# Shaping an antibody Fv against the chloroplast ATP synthase epsilon chain

The target is the epsilon chain of chloroplast ATP synthase, a small subunit of the enzyme that makes ATP in photosynthesis.

Target sequence: MTLNLYVLTPKRILWDSEVKEIILSTASGKIGVLPNHAPIFTGLDIGVLKIRLNDQWFTMTLMGGAARIVNNEITVVAHDGEKGSDIDPQEAQQTLEIAQDS

The site lies mostly on strands. One stretch runs from the P10 and K11 loop through R12, I13, L14, W15 and D16. Beside it is a sheet face that includes Y6, L8, F41, A66, R68, T75 and V77.

Starting Fv: VH: QVQLQQSGAELARPGASVKLSCKASGYTFTNDPISWVKQRTGQGLEWIGENLPGFDRTYHNEKFRGKATLTADKSSSTAYVQLSSLTSEDSAVYFCARVSIRTYSVYWGQGTLVTVSA VL: DVLMTQTPLSLPVSLGDQASISCRSSQSVVNLSGKNYLEWYLQKPGQSPKLLIYKASNRASGVPDRFSGSGSGTDFTLKISRVEAEDLGVYYCFQSLEAPLTFGGGTKLEIK

A model of the two together, with the target as the first chain:
């Protein structure tokens, strides 16, 4: 079971693929999203979007925006974004704990 | 059975404004972008911009800044393009198109002819 | 802006011939997820454009397998293996990666 992730900005489409999991940065904290997550429409803080494809995480920095999750379809509309830095081992552990609570 | 039904042909004078509509059916209007495309007679295709109704976002081609204004009405599942300060260069067919990123499909409206003449 | 250059502008062919249309973008149309945002459309006289190929090489639903797309990055090709009369029209490439989204200038397929 996978999620379909689509990330765009006013300038371009940043991401379009099936993914296993994502982590969003919202005003109320980080939200982990796995397949069959309940529907959400939320604002995004300036922060990191983390994307798990298989056992690897990819990151990108988003400059705010909104996200909609429904029926395993995720659409992120960001004000701006760019490729993130390398994966932080400590952050990856925190990310896993957040995903398990979702 | 996705359908985009566009409003009828427009005949306008220079300096006027017209507002073209594109009524969507057969899918959830807020799920996908609606793009607008211009085609002058015998010429190629130009992207005007797109509206993301589910996010209340609009992205314009800078070439059409001040000329074309994209809006949407979620309650009627209708997208609009308003063309202002019309000149003969605005005479064209205007298409709306719905892009489904989930199914990799594109559904086009039938086009609306705008004719600007003195 | 990403400039899309198509060649040839006009392509006369006989029925049954192979046809090949080139599209070159002024910059890469690949996003961070490795996808080529390059589409091919056919517009028949008096009709709306019809999607033939998406993501450079995938045929849209209902498109015959005689149509194929190839290429990546900045250099793309549409091929028609056996041209039929219903293939007549103008072919456009289109990049959907970066605003403003842009079409190539078109290639008119003419059958004699």

Binder residues are marked VH or VL and numbered sequentially along each chain; unmarked residues belong to the target. Every structure and effect on binding here is a model's plausible estimate, and none is a measurement.

## CDR-L3 beside R12 and I13

Does VL L97Y strengthen the binder's hold on the target? Yes, it is predicted to bind more strongly than the starting design. The leucine packs on I13 and shares a backbone hydrogen bond with it. Tyrosine keeps that bond and rests against R12, while neighboring VL E98 gains a salt bridge to R12. The ring may steady the long arginine side chain within reach of the glutamate. This variant becomes the running best.

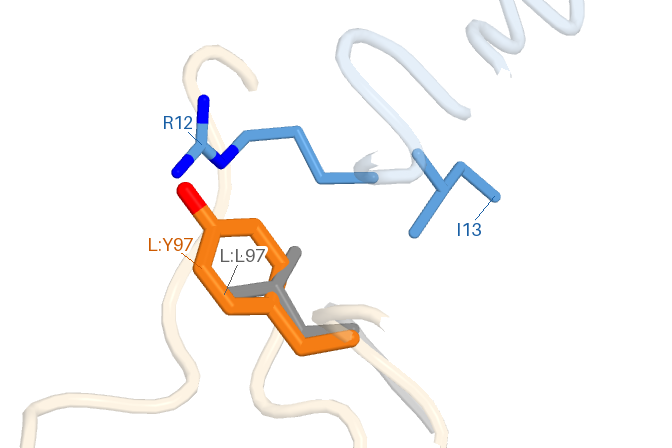
VL L97Y beside R12 and I13, with the old side chain gray, the new one orange and target residues blue. In every panel, a dashed line is a polar contact in that particular model; the text counts only contacts that most of the models share.

## The VH loops and the sheet face

Is the variant with VH L52F and VH V99D an improvement over the running best? Yes, a predicted improvement, and both mutations are carried forward. In CDR-H2, the leucine packs on V77, whereas phenylalanine spans L8, T75 and V77. CDR-H3 position 99 has no steady target contact before or after. Fuller coverage of this largely nonpolar patch is a plausible explanation, though the trial cannot separate the two mutations.

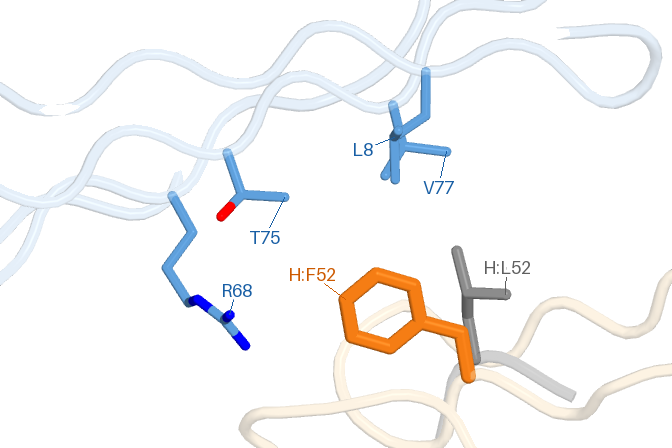
VH L52F near L8, R68, T75 and V77.

Would VH F52N leave the binder binding any differently from the running best? Yes, more weakly, by prediction. The small, polar asparagine holds none of the ring's contacts with L8, T75 and V77. Farther off, VL N31 loses its hydrogen bond to L14 and VL Y97 its packing on I13. The patch appears to need nonpolar bulk, and the phenylalanine stays.

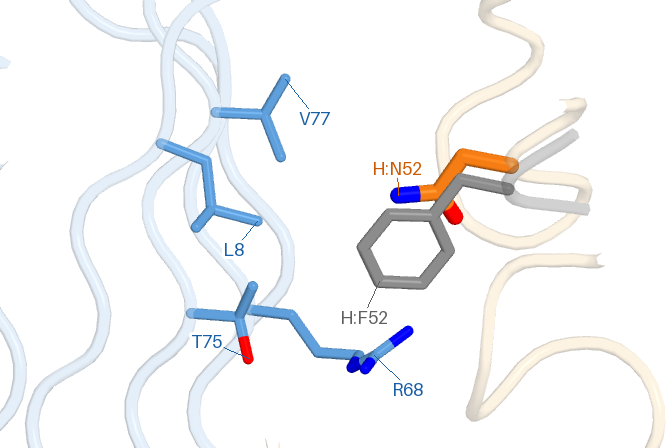
VH F52N near L8, R68, T75 and V77.

Are VH R57Y, VH Y59I and VH I101L together better, worse or equivalent for binding? Worse, in the model, so they are dropped. VH Y57 keeps the arginine's packing on V77, reaches P10 and hydrogen-bonds to the T9 backbone. VH position 59 still packs on P10 and VH position 101 on Y6, though VL Y97 loses its packing on I13. These contacts do not readily explain the decline.

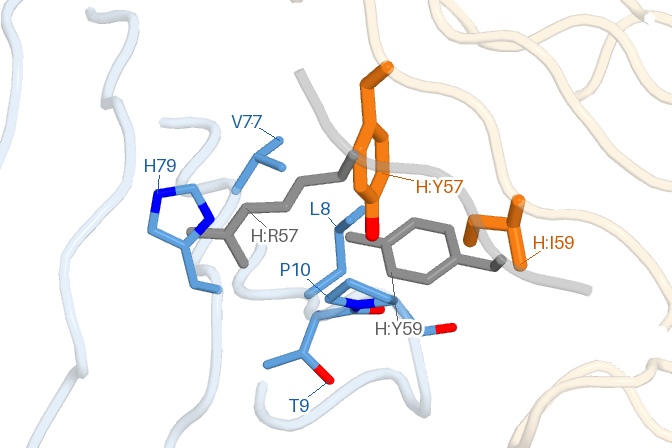
VH R57Y and VH Y59I near L8, T9, P10, V77 and H79.

Does VH I101L alone tighten the binder's grip? No, predicted binding stays roughly where it was. Both isomers pack on Y6 from CDR-H3, and the leucine variant adds a backbone hydrogen bond to it with no evident benefit. Either greasy side chain seems adequate, which suggests that the previous decline involves the CDR-H2 mutations. The running best keeps isoleucine.

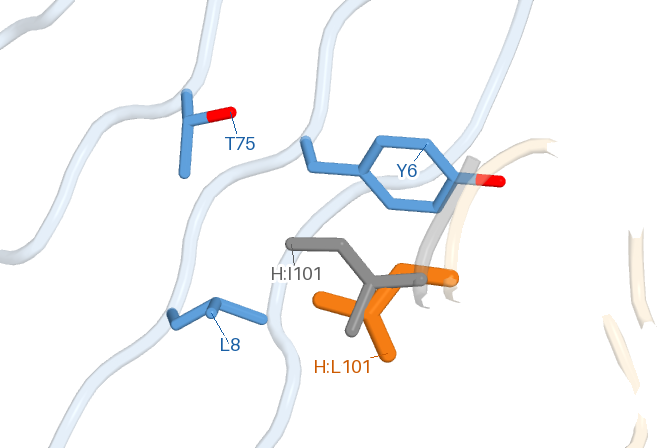
VH I101L near Y6, L8 and T75.

Do VH F52L and VH R102T improve on the running best? No, the pair is a predicted step backward and is not kept. Leucine only grazes L8 and V77, where phenylalanine covers them and T75. In CDR-H3, threonine still touches E73 but gives up the arginine's salt bridge to it and hydrogen bond to T75. Thinner packing at VH position 52 fits the earlier trials, but either mutation could contribute.

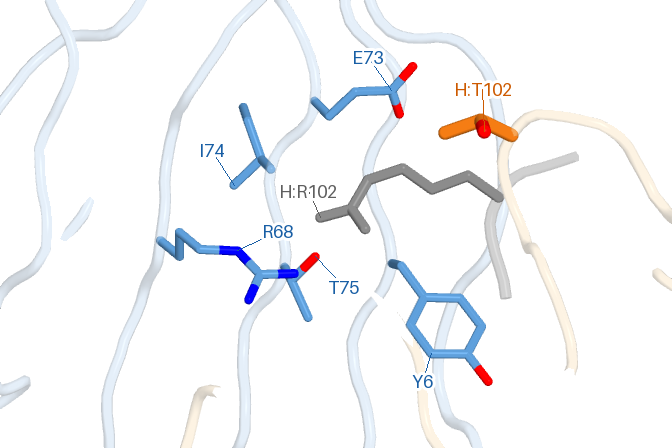
VH R102T near Y6, R68, E73 and T75.

## The VL loops along K11 to D16

Would VL E98I change how the binder holds the target? Yes, it is expected to hold more weakly. The glutamate lies against K11 and R12 and forms a salt bridge with R12, while isoleucine hardly reaches either. Neighboring VL A99 also loses a hydrogen bond to K11. A negative charge probably suits this positive corner better than a branched hydrocarbon does, and the glutamate stays.

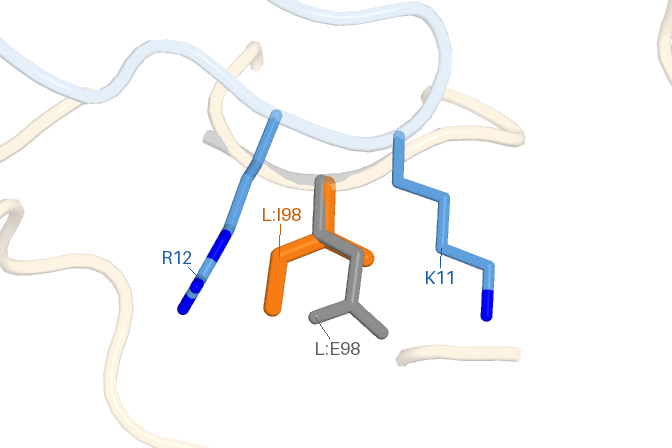
VL E98I beside K11 and R12.

How do VL Y97H and VL A99Y rate together: better, worse or equivalent? Far worse, as modelled, and neither is kept. Histidine retains the backbone bond with I13 but loses the tyrosine's packing on R12 and I13, and the salt bridge from VL E98 to R12 disappears. VL Y99 keeps the alanine's backbone pairing with K11 and adds packing on P10, but loses another hydrogen bond to K11. Lost support for R12 and crowding at the loop are both possible causes.

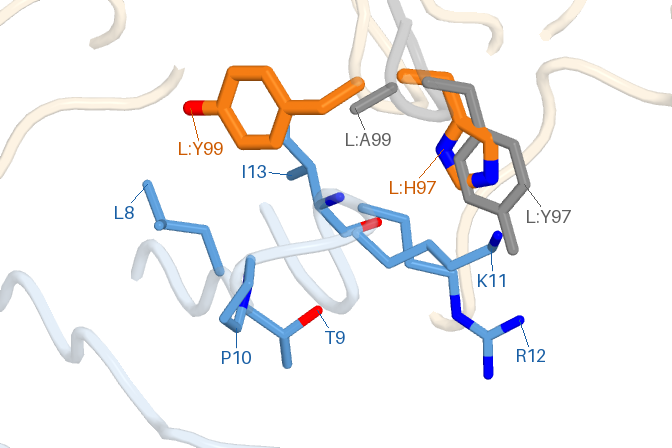
VL A99Y and VL Y97H near P10, K11, R12 and I13.

Do VL L32D, VL Y37T and VL E98D strengthen binding? No, predicted binding gets far weaker, and all are discarded. In the running best, VL L32 packs on L14, W15 and K83, VL Y37 lies on I13 and D16, and VL E98 pairs with R12. The variant cannot be placed reliably on the target, so its contacts are unknown. Putting a charge against nonpolar residues could be costly, as could shortening the other two side chains.

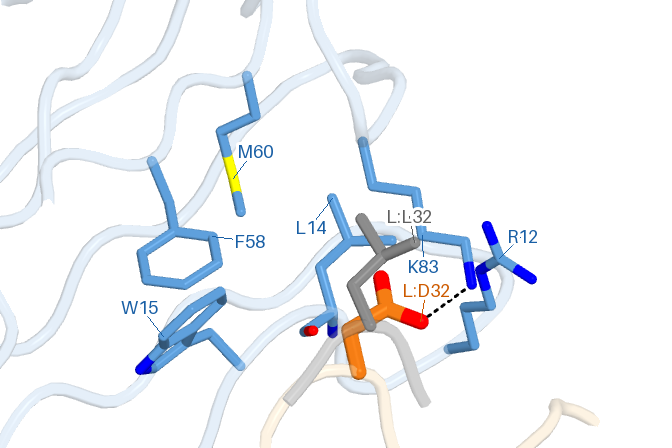
VL L32D near L14, W15, M60 and K83.

## Across the VH and VL surfaces

Is the combination of VH F52A, VH Y59K and VL Y37F an improvement? No, it is a large predicted step backward and is set aside. Alanine abandons the packing on L8, T75 and V77. Lysine keeps the tyrosine's contact with P10 and adds a hydrogen bond to the T9 backbone. VL F37 still packs on I13 and D16 but lacks the hydroxyl that bonds to D16. Given the result for VH F52N, the emptied patch is a likely contributor.

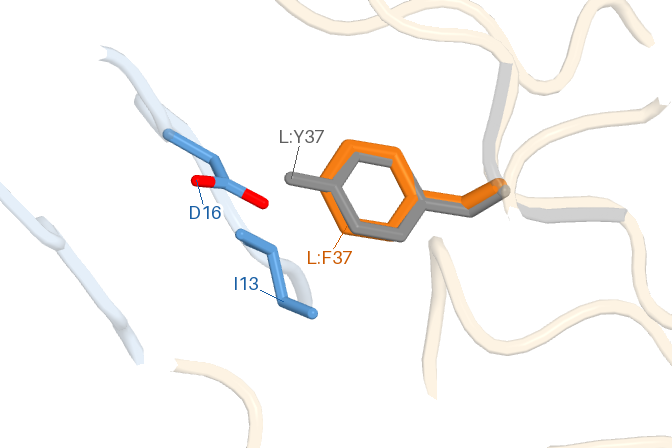
VL Y37F beside I13 and D16.

Would VH F55V make any difference to binding? Yes, the model has it binding far more weakly. This CDR-H2 phenylalanine nestles among F41, A66, R68, T75 and V77, whereas valine makes no lasting contact. The backbone hydrogen bonds from VH T30 and VH N31 to R68 vanish too, as does the packing of VH F52 on T75. The ring seems to anchor the surrounding loops, and it is retained.

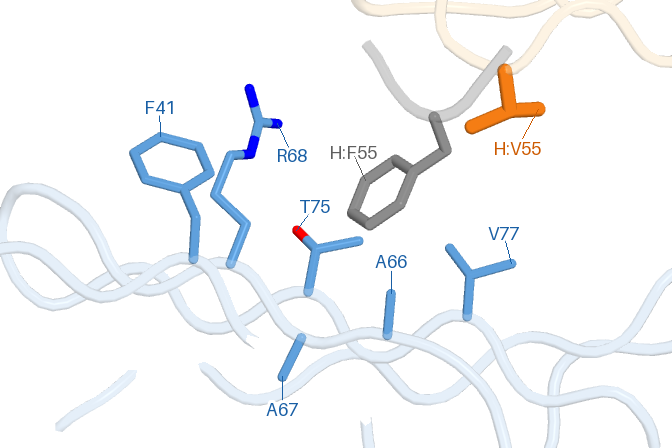
VH F55V among F41, A66, R68, T75 and V77.

Taken together, do VH Y59F and VL Y37L make a better, worse or equivalent binder? A worse one, by prediction, so the running best stands. VH F59 packs on P10 just as tyrosine does. VL L37 still reaches I13 but loses both packing and hydrogen bonding with D16, and VL N31 loses its bond to L14. Losing the ring over D16 may be the cost, though it is not tested alone.

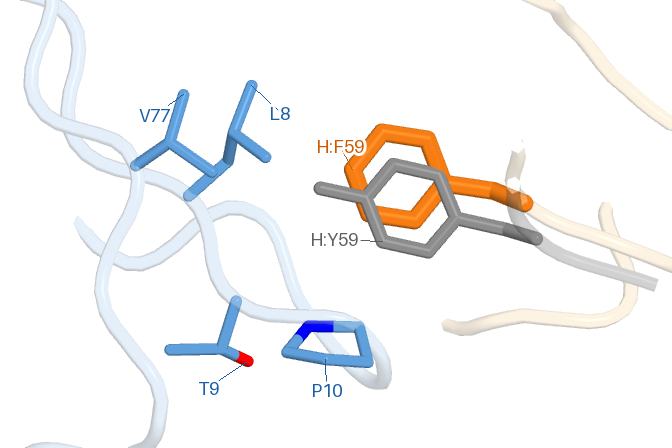
VH Y59F near L8, T9, P10 and V77.

Do VH Y59I, VH R102G and VL Y37F strengthen the binder's hold? Yes, predicted binding strengthens, and all three enter the running best. Isoleucine preserves the packing on P10. Glycine gives up the arginine's links to E73 and T75 and merely brushes Y6. VL F37 keeps its ring on I13 and D16 without the hydrogen bond, while VL N31 gains a bond to the I13 backbone.

The contacts do not clearly explain the gain, and no single mutation can be credited. Still, the E73 salt bridge and both tyrosine hydroxyls are dispensable in this combination. Each position was also changed in weaker variants, which shows how little a grouped trial says about its individual members.

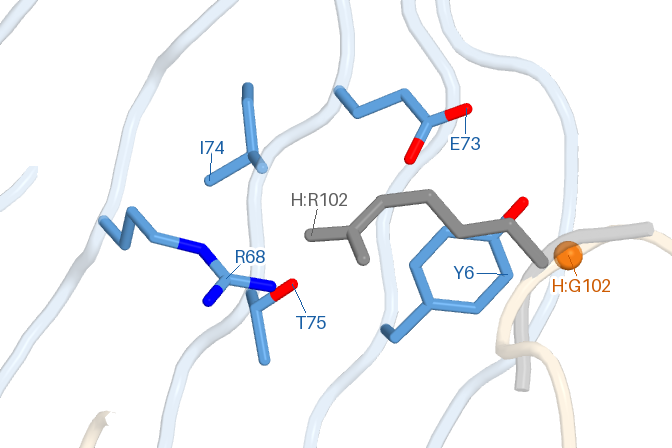
VH R102G near Y6, R68, E73 and T75.

## CDR-L1 at L14 and W15

Is VL N31Y an advance on the running best? No, it is a large step backward in the prediction and is dropped. The asparagine hydrogen-bonds to the backbone of I13 and L14. Tyrosine keeps the bond to L14 and reaches K83, but loses I13. VL L32 also loses its backbone bond with L14, and VL S33 its contacts with W15 and D16. The bulky ring probably pushes the loop out of line with the strand.

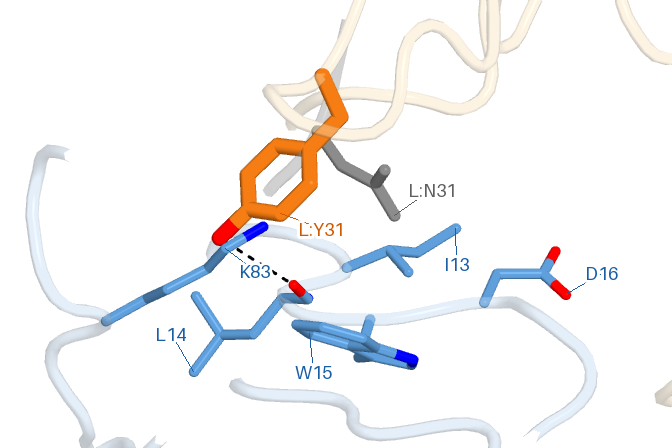
VL N31Y near I13, L14, W15, D16 and K83.

Would VL N31M with VL L32N alter binding? Yes, it is expected to be far weaker, and the pair is rejected. No dependable binding arrangement emerges. Methionine lacks the amide with which asparagine can bond to the target backbone, and the new asparagine puts a polar group where leucine packs on L14, W15 and K83. Either mismatch could be responsible.

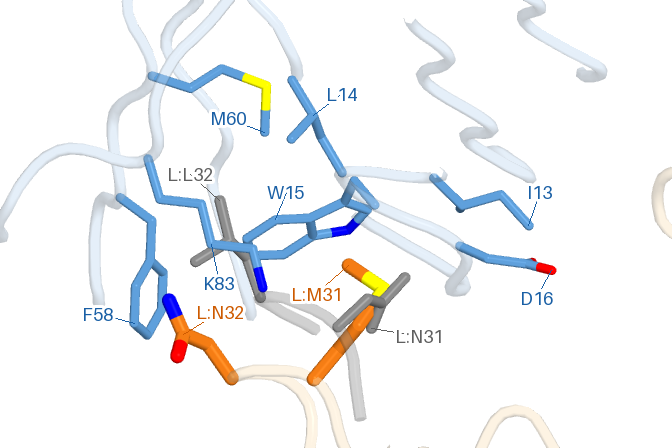
VL N31M and VL L32N near I13, L14, W15 and K83.

Do VL L32P and VL S96T give a better, worse or equivalent binder? A far worse one, as computed, so neither is adopted. The model cannot settle on a placement. Proline has no backbone NH and restricts the loop's shape, which could disrupt the leucine's backbone pairing with L14 as well as its packing. VL S96 in CDR-L3 only skims I13, making the proline the likelier cause, although this is not isolated.

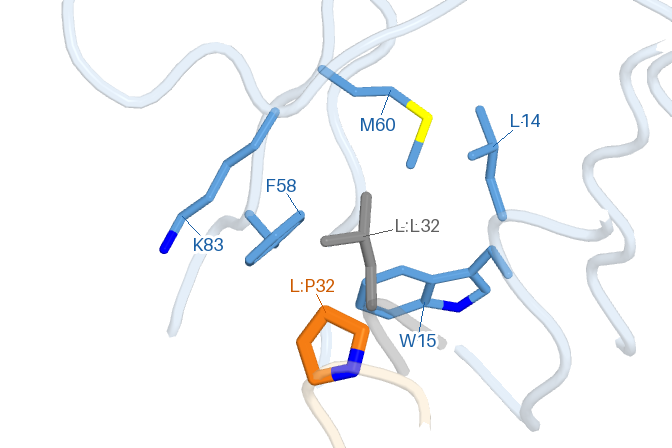
VL L32P, overlaid on the earlier design's pose, near L14, W15, M60 and K83.

## What this target wants from a binder

The best design overall carries VH L52F, Y59I, V99D and R102G, with VL Y37F and L97Y. It is predicted to bind far better than the start, with a confidently modelled interface in which VH Y104 also hydrogen-bonds to D16.

Final Fv: VH: QVQLQQSGAELARPGASVKLSCKASGYTFTNDPISWVKQRTGQGLEWIGENFPGFDRTIHNEKFRGKATLTADKSSSTAYVQLSSLTSEDSAVYFCARDSIGTYSVYWGQGTLVTVSA VL: DVLMTQTPLSLPVSLGDQASISCRSSQSVVNLSGKNFLEWYLQKPGQSPKLLIYKASNRASGVPDRFSGSGSGTDFTLKISRVEAEDLGVYYCFQSYEAPLTFGGGTKLEIK

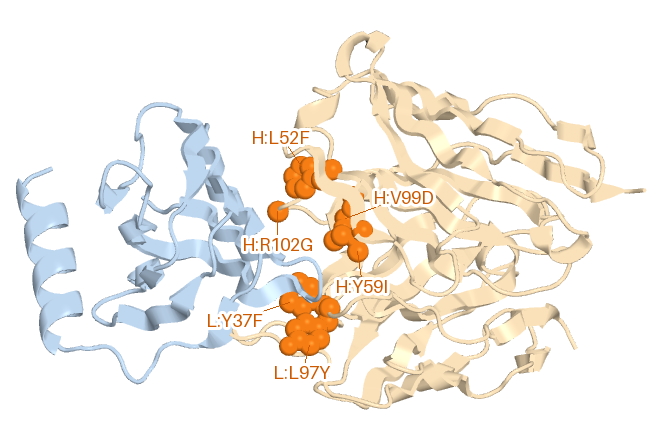
The whole final complex, with the target pale blue, the binder pale orange and side chains that differ from the start as orange spheres.

On the sheet face, the predictions favor large aromatic side chains: VH F55 among F41, A66, R68, T75 and V77, and VH F52 over L8 and T75. Isoleucine or leucine serves at VH position 101 against Y6, and the E73 salt bridge appears optional.

Along K11 to D16, they favor loops that hydrogen-bond to the target's backbone. Compact, polar VL N31 suits I13 and L14, and nonpolar VL L32 covers L14 and W15. An aromatic ring at VL position 37 lies over I13 and D16, while VL Y97 and acidic VL E98 engage R12.

The predictions argue against shrinking either CDR-H2 phenylalanine, swapping the acid beside K11 and R12 for a hydrocarbon, or putting bulk at VL position 31. Charged, polar and proline replacements for VL L32 also look risky, although each was tried only alongside other mutations.